Scientist: The target is a bacterial winged helix DNA-binding domain-containing protein: MGLADLGRIDEVIHGRMRLGIMVYLSDADTADFTELKTVLEATQGNLSVHLKKLEEAGFVAIDKSFKDNKPLTRVSITPEGRKAFGAYLDAIGSLIGGKD

The starting binder is an antibody Fv: VH: QVQLVQSGAEVKKPGASVKVSCKASGYTFIDHDIHWVRQAPGQGLEWMGSISPHYIITNYHQNFKDRVTMTRDTSISTAYMELSRLRSDDTAVYYCARMSFFDDYGVGLDPWGQGTTVTVSS VL: DIVMSQSPSSLSASVGDRVTITCKSSQSLYYKWAEKEGLAWYQQKPGKSPKLLIYWASTRASGVPDRFSGSGSGTDFTLTISSLQPEDFATYYCQQRIRDYTFGQGTKLEIK

A model of the two together, with the target as the first chain:
Amino acid sequence: MGLADLGRIDEVIHGRMRLGIMVYLSDADTADFTELKTVLEATQGNLSVHLKKLEEAGFVAIDKSFKDNKPLTRVSITPEGRKAFGAYLDAIGSLIGGKD
Amino acid sequence: QVQLVQSGAEVKKPGASVKVSCKASGYTFIDHDIHWVRQAPGQGLEWMGSISPHYIITNYHQNFKDRVTMTRDTSISTAYMELSRLRSDDTAVYYCARMSFFDDYGVGLDPWGQGTTVTVSS
Amino acid sequence: DIVMSQSPSSLSASVGDRVTITCKSSQSLYYKWAEKEGLAWYQQKPGKSPKLLIYWASTRASGVPDRFSGSGSGTDFTLTISSLQPEDFATYYCQQRIRDYTFGQGTKLEIK
Repeated sequence: MGLADLGRIDEVIHGRMRLGIMVYLSDADTADFTELKTVLEATQGNLSVHLKKLEEAGFVAIDKSFKDNKPLTRVSITPEGRKAFGAYLDAIGSLIGGKD
Repeated sequence: QVQLVQSGAEVKKPGASVKVSCKASGYTFIDHDIHWVRQAPGQGLEWMGSISPHYIITNYHQNFKDRVTMTRDTSISTAYMELSRLRSDDTAVYYCARMSFFDDYGVGLDPWGQGTTVTVSS
Repeated sequence: DIVMSQSPSSLSASVGDRVTITCKSSQSLYYKWAEKEGLAWYQQKPGKSPKLLIYWASTRASGVPDRFSGSGSGTDFTLTISSLQPEDFATYYCQQRIRDYTFGQGTKLEIK
């Protein structure tokens, strides 16, 4: 058991909604904001706050565009985000009791 | 301190449009949604919609979806609500309000702007 | 839409009275991410903007006196004022914040 491994857990990813966003995007690669809101059953403002934290960390990229003069916002996991998510899963695995 | 200051009263004719502004101060503008709520004379509060300023995400109540546009200018921390094809029953006080946060979750509308009276008459 | 119904529509009471206002939603207001009920209460005095009183069904906003309390879960909620003060005569609104932020129709609290 490696309690020293608690410091390896990424604090940006270690939040329930931010983890949910990363899990979804690791599979989907890209999603519209509305798609994420629906899948996560989140409010617009709550999702926006958590997306901003992930964007500031470099784990997601945001494409702000327009379709038919209406805003269209798409969210994609970045290569850095995929690496960070993998490291997060490894840290959790080590904490739970990997032996080597 | 957190404040929302709205533009002044408007008198409009039926068929016109009105654009109400809401200038925010005392907090990081892009971190909070702005909601628009109206109140006709002697009536209750009616939610019209909201905008997330950072990602430009709007959510409009079905009753206004075809006539309302909510926008913002982040360089001056200002939100806007434009209502088109005005009718006499659009006469109301129009409020902007901020979705407040104390944790990672929204709590409620706090503060509110002072209100903007819009009168629609021929 | 989630329909919000308040009862009563109006109420007359005296300073010092205890009053209870109810709010019923057409759907559960439980918000799983916060593990709390997405219900807020607002006070509005004549000619003034509304003021947030209670959020997450039972948490008082900053600066709100402890005579105001909220309770309830699922679809049934109450606002209680334990001892009315002169400044409490106002209209009270509940609001759900789960989807499209609809308000109840309001409860007008008047001096008897």

Where do they meet?

Colleague: The structures and binding outcomes here are all computed, not measured. Numbering runs sequentially along each chain, and antibody residues are always marked heavy or light.

The site centres on the target's E41 to T43 loop and the helix from Q44 to E55. Light CDR-L1 covers that loop and nearby target R16, M17 and L40. Heavy CDR-H3 lies against the helix, while heavy CDR-H2 reaches from it to the strands carrying target I62, K64, P71 and T73. Each candidate is compared with the baseline, the best design so far.

Scientist: Is light I98->R a gain-of-affinity substitution?

Colleague: No, it reduces predicted affinity, so the starting design stays. The isoleucine, in CDR-L3, only grazes target T43. The arginine variant has no reliable modelled arrangement, so contacts cannot explain the loss.

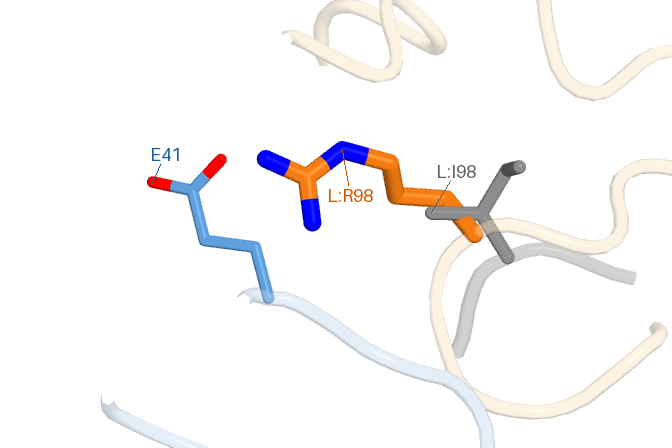
Light I98->R is shown near target E41, with the old side chain gray, the new one orange and the target blue. Each close-up shows one of several predicted models, with close polar atoms joined by dashes; some don't hold up in repeat predictions, and the text doesn't count them.

Scientist: Tell me whether heavy H54->Q gains or loses affinity.

Colleague: It is predicted to lose affinity and is dropped. This CDR-H2 histidine rests against target K52 and hydrogen-bonds to E55, with a backbone hydrogen bond to K64. Glutamine may be a poor stand-in for the flat ring, but its placement is too uncertain to tell.

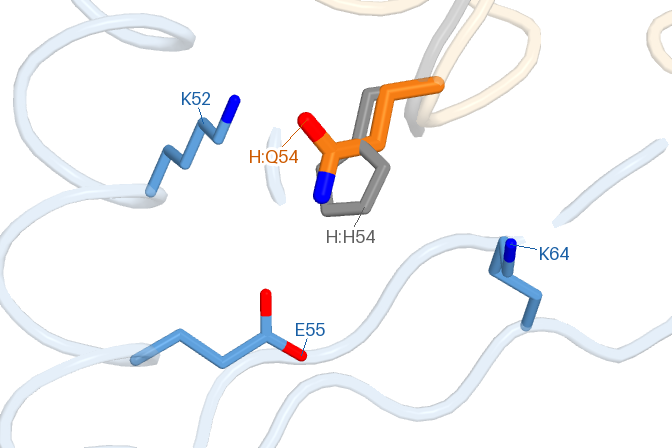
Heavy H54->Q is shown with target K52, E55 and K64.

Scientist: Does heavy G106->E help or hurt?

Colleague: It helps greatly in the predictions, and this candidate becomes the baseline. The CDR-H3 glycine has no lasting contact with the target. Glutamate hydrogen-bonds to target T43 and the backbone of G45, and lies against G45, while heavy D104 gains contact with target V49. Backbone NH groups are exposed at the start of a helix, which plausibly makes this a good home for a carboxylate.

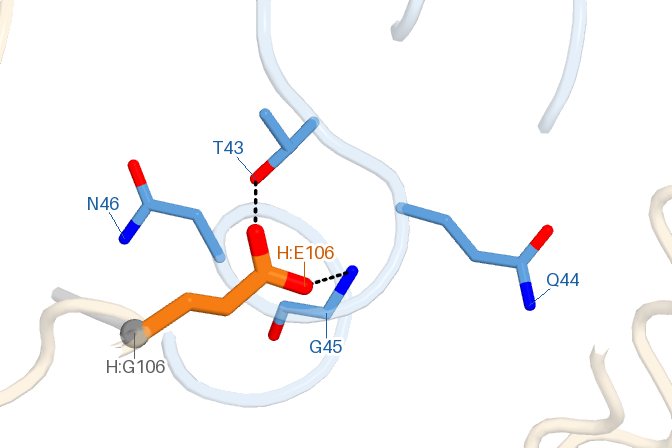
Heavy G106->E is shown with target T43, Q44, G45 and N46.

Scientist: On this new baseline, should I welcome light I98->R or worry about it?

Colleague: Worry, since binding is predicted to worsen, and isoleucine stays. Arginine trades the faint touch on target T43 for a salt bridge with E41, and heavy S52 settles against target Q44. However, packing is lost between heavy D104 and target V49, heavy Y105 and target N46, and light Y31 and target A42. The new charge pair seems to come at the expense of the surrounding fit.

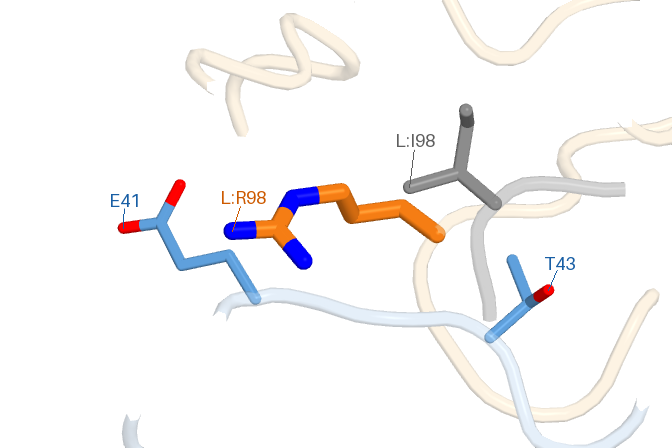
Light I98->R is shown with target E41 and T43.

Scientist: Does light G38->L leave the target bound more firmly than the baseline does?

Colleague: Yes, more firmly by prediction, so it is carried forward. This CDR-L1 glycine makes no consistent target contact, and leucine only brushes target T43. That hardly explains the gain, though leucine might fill space or steady the loop.

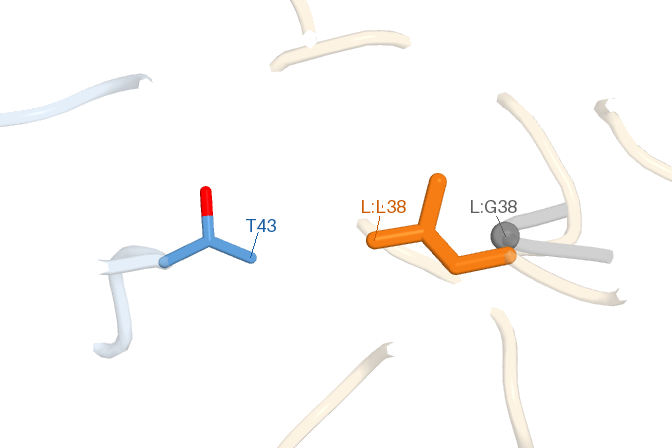
Light G38->L is shown with target T43.

Scientist: With that leucine in place, does light I98->R raise affinity?

Colleague: No, predicted affinity is about unchanged, and the substitution is not kept. Instead of isoleucine's marginal contact with target T43, arginine now hydrogen-bonds to the backbone of target E41. Its effect appears to depend on its neighbours, and an added polar contact need not bring a net benefit.

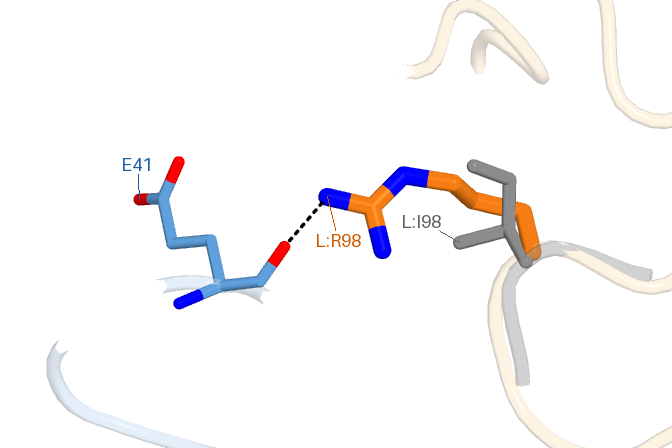
Light I98->R is shown beside target E41.

Scientist: Does a candidate with both heavy F101->L and light R97->S gain or lose affinity?

Colleague: It gains predicted affinity, and both substitutions join the baseline. In CDR-H3, phenylalanine presses against target G45 and V49, whereas leucine only skims them. In CDR-L3, arginine and serine alike scarcely reach target T43. Heavy I56 gains packing against target K64, and heavy E106 exchanges its hydrogen bond to target T43 for packing. Smaller side chains may let the loops settle better, but neither substitution can be credited alone.

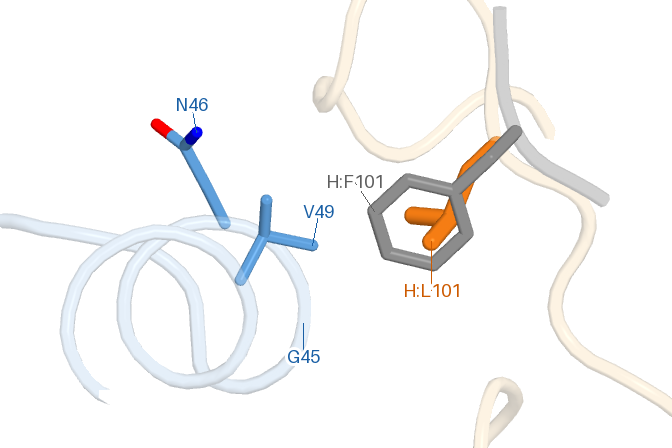
Heavy F101->L is shown with target G45, N46 and V49.

Scientist: Does heavy D33->N together with light Y31->P help or hurt?

Colleague: It hurts predicted binding badly, so neither is kept. Heavy D33, in CDR-H1, hydrogen-bonds to target Q44. Light Y31, in CDR-L1, lies across target A42, T43 and N46, hydrogen-bonding to N46 and the T43 backbone. Proline has neither the aromatic ring nor the hydroxyl for that job. Still, the variant cannot be placed reliably, and either substitution could contribute.

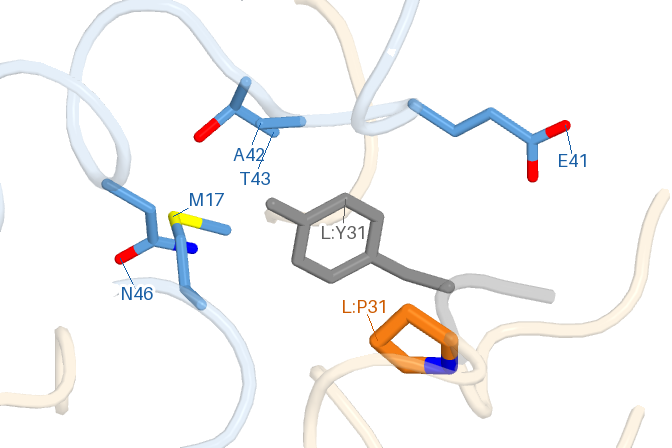
Light Y31->P is shown with target M17, E41, A42, T43 and N46.

Scientist: Is heavy L101->V cause for hope or for concern?

Colleague: Concern, as binding is predicted to worsen sharply, and leucine stays. Valine sits against target V49, where leucine only skims G45 and V49, but heavy E106 loses its packing against target T43. Branching close to the backbone may disturb CDR-H3. Closer contact at this position is evidently no guarantee of a better design.

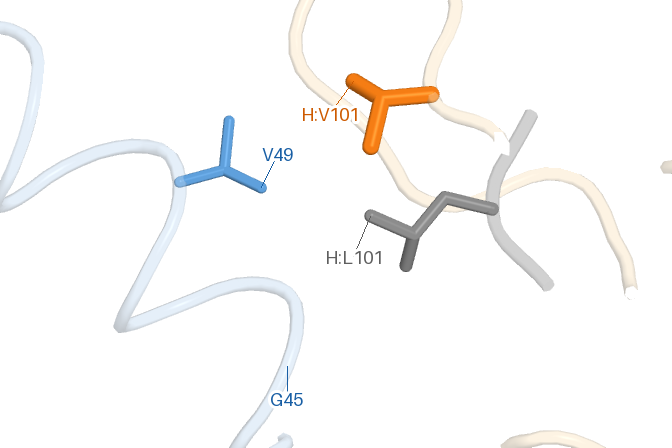
Heavy L101->V is shown with target G45 and V49.

Scientist: I'm curious whether heavy Y105->I with heavy E106->I holds the target more firmly.

Colleague: No, far less firmly in the predictions, so the baseline stands. At heavy position 105, tyrosine's contact with target N46 disappears. At heavy position 106, isoleucine still meets target T43 and G45 but cannot hydrogen-bond to the G45 backbone. Heavy D33 also loses its bond to target Q44. Both CDR-H3 substitutions remove something, and this pair does not separate their costs.

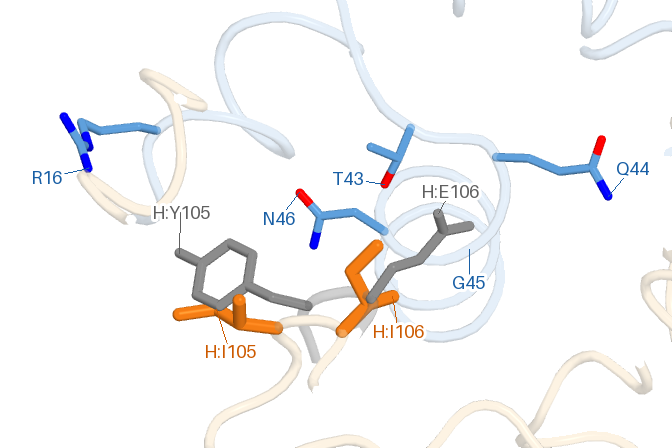
Heavy Y105->I and heavy E106->I are shown with target R16 and T43 through N46.

Scientist: Is heavy Y55->R a gain-of-affinity substitution?

Colleague: No, computed affinity falls steeply, and tyrosine stays. This CDR-H2 residue nestles among target S48, L51 and I62, hydrogen-bonds to E55 and the K52 backbone, and makes a backbone hydrogen bond to T73. Arginine contacts target I62 and E55, forming a salt bridge with the latter, but gives up the rest.

Nearby, heavy S52 switches its hydrogen bond from target Q44 to S48, and heavy N59 comes against target Q44. Heavy D33 and heavy H54 lose their bonds to target Q44 and K64, respectively. A salt bridge apparently cannot replace a ring that suits this partly hydrophobic patch.

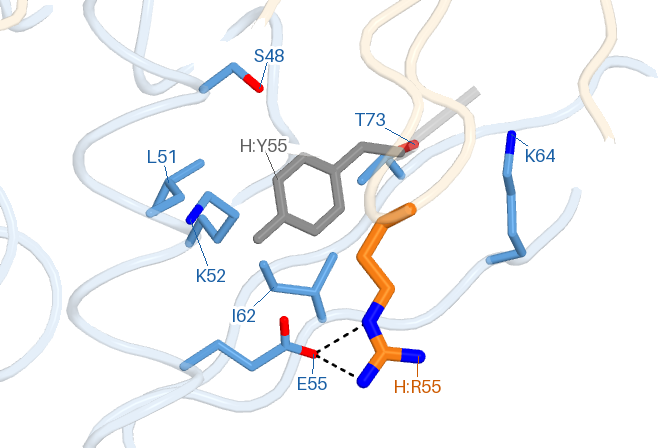
Heavy Y55->R is shown with target S48, L51, K52, E55, I62, K64 and T73.

Scientist: Tell me whether heavy D104->I plus light S97->T gains or loses affinity.

Colleague: It is expected to lose a great deal, and both are set aside. In CDR-H3, isoleucine keeps the backbone hydrogen bond to target N46 and the contact with V49, and adds H50, but forfeits aspartate's salt bridge with K53. Light T97, like serine, only grazes target T43. Heavy Y55 gains target K64 but leaves S48, heavy I56 leaves target K64, and heavy D33 loses its bond to target Q44. The missing charge is a plausible cause, though threonine's share is unknown.

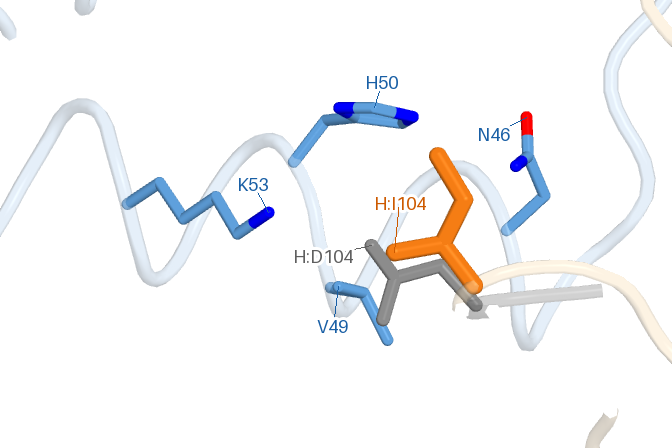
Heavy D104->I is shown with target N46, V49, H50 and K53.

Scientist: Does heavy E106->T help or hurt?

Colleague: It hurts modelled binding severely, so glutamate remains. Threonine hardly reaches target T43 and loses both the packing and the hydrogen bond at G45. Heavy D104 picks up target H50, but heavy D33 and heavy I56 lose target Q44 and K64, respectively. Threonine is polar, yet probably lacks the reach and charge this spot favors.

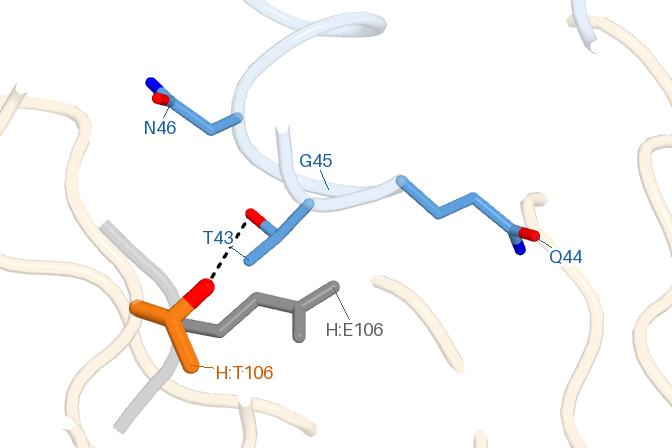
Heavy E106->T is shown with target T43, Q44, G45 and N46.

Scientist: Should I welcome heavy E106->I on its own, or be wary?

Colleague: Be wary, because predicted binding is far worse, and it is not kept. Isoleucine covers target T43, G45 and now N46, but lacks the bond to the G45 backbone. Heavy L101 gains contact with target V49, and heavy D104 adds contacts with target H50 and K53, while heavy D33 and heavy I56 suffer the same losses as with threonine. So this substitution is costly even with heavy Y105 intact, suggesting that extra packing cannot replace the carboxylate.

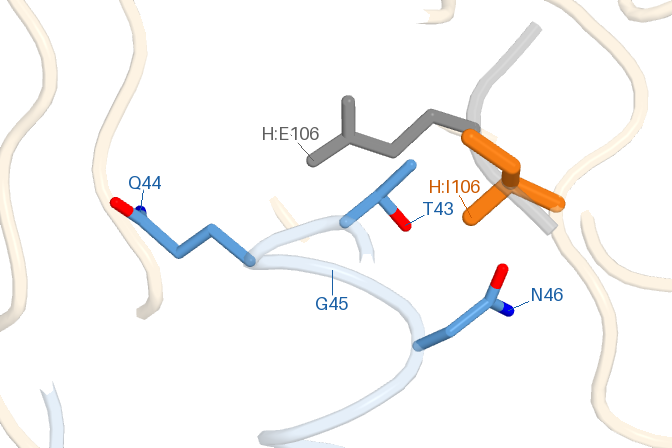
Heavy E106->I is shown with target T43, Q44, G45 and N46.

Scientist: Does heavy Y105->I with light W33->P bind more firmly than the baseline?

Colleague: No, it is predicted to bind less firmly, so neither carries forward. Isoleucine here preserves tyrosine's contact with target N46. In CDR-L1, proline retains the backbone hydrogen bond to target R16 and contact with M17, but loses tryptophan's packing against R16 and L40 and its bond to the L40 backbone. Light K32 loses its salt bridge with target E41 and heavy I56 leaves target K64, although heavy E106 regains its bond to target T43. Losing the large indole may matter, but its effect is not isolated.

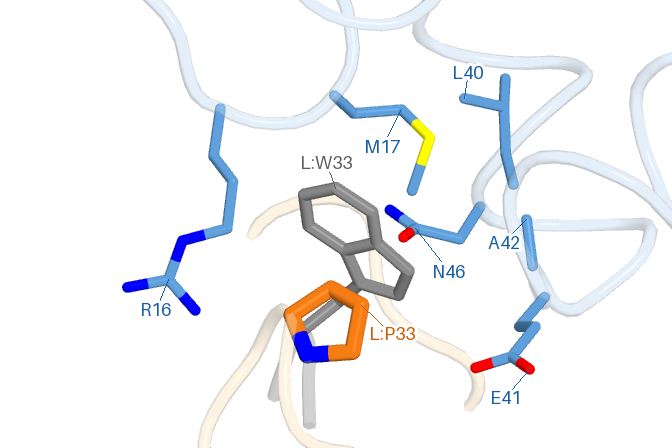
Light W33->P is shown with target R16, M17, L40, E41, A42 and N46.

Scientist: Which design comes out best overall?

Colleague: The one carrying heavy F101->L, heavy G106->E, light G38->L and light R97->S, which has a confidently modelled interface and is predicted to bind far better than the start. Its sequence is: VH: QVQLVQSGAEVKKPGASVKVSCKASGYTFIDHDIHWVRQAPGQGLEWMGSISPHYIITNYHQNFKDRVTMTRDTSISTAYMELSRLRSDDTAVYYCARMSLFDDYEVGLDPWGQGTTVTVSS VL: DIVMSQSPSSLSASVGDRVTITCKSSQSLYYKWAEKELLAWYQQKPGKSPKLLIYWASTRASGVPDRFSGSGSGTDFTLTISSLQPEDFATYYCQQSIRDYTFGQGTKLEIK

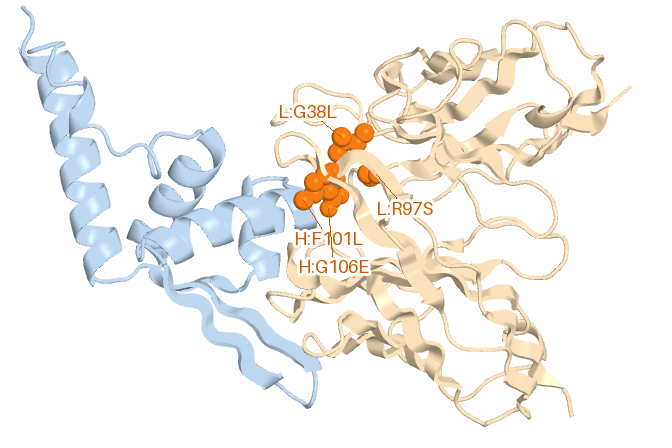
The final complex is shown with the target pale blue, the binder pale orange and the side chains that differ from the start as orange spheres.

Scientist: So what does this target want from a binder?

Colleague: The predictions most clearly favor glutamate at heavy 106, meeting the start of the target helix at G45, and tyrosine at heavy 55, bridging helix and strands. They also prefer histidine to glutamine at heavy 54, leucine to glycine at light 38, and leucine to valine at heavy 101, alongside serine at light 97. With less certainty, since the evidence comes from paired substitutions, they favor aspartate at heavy 104 facing target K53, and aromatics that can hydrogen-bond at light 31 and light 33.

They argue against threonine or isoleucine at heavy 106 and, more tentatively, against proline in place of those aromatics. Arginine at heavy 55 or light 98 brings no predicted benefit even when it reaches a target glutamate, so avoid trading an established fit for a salt bridge.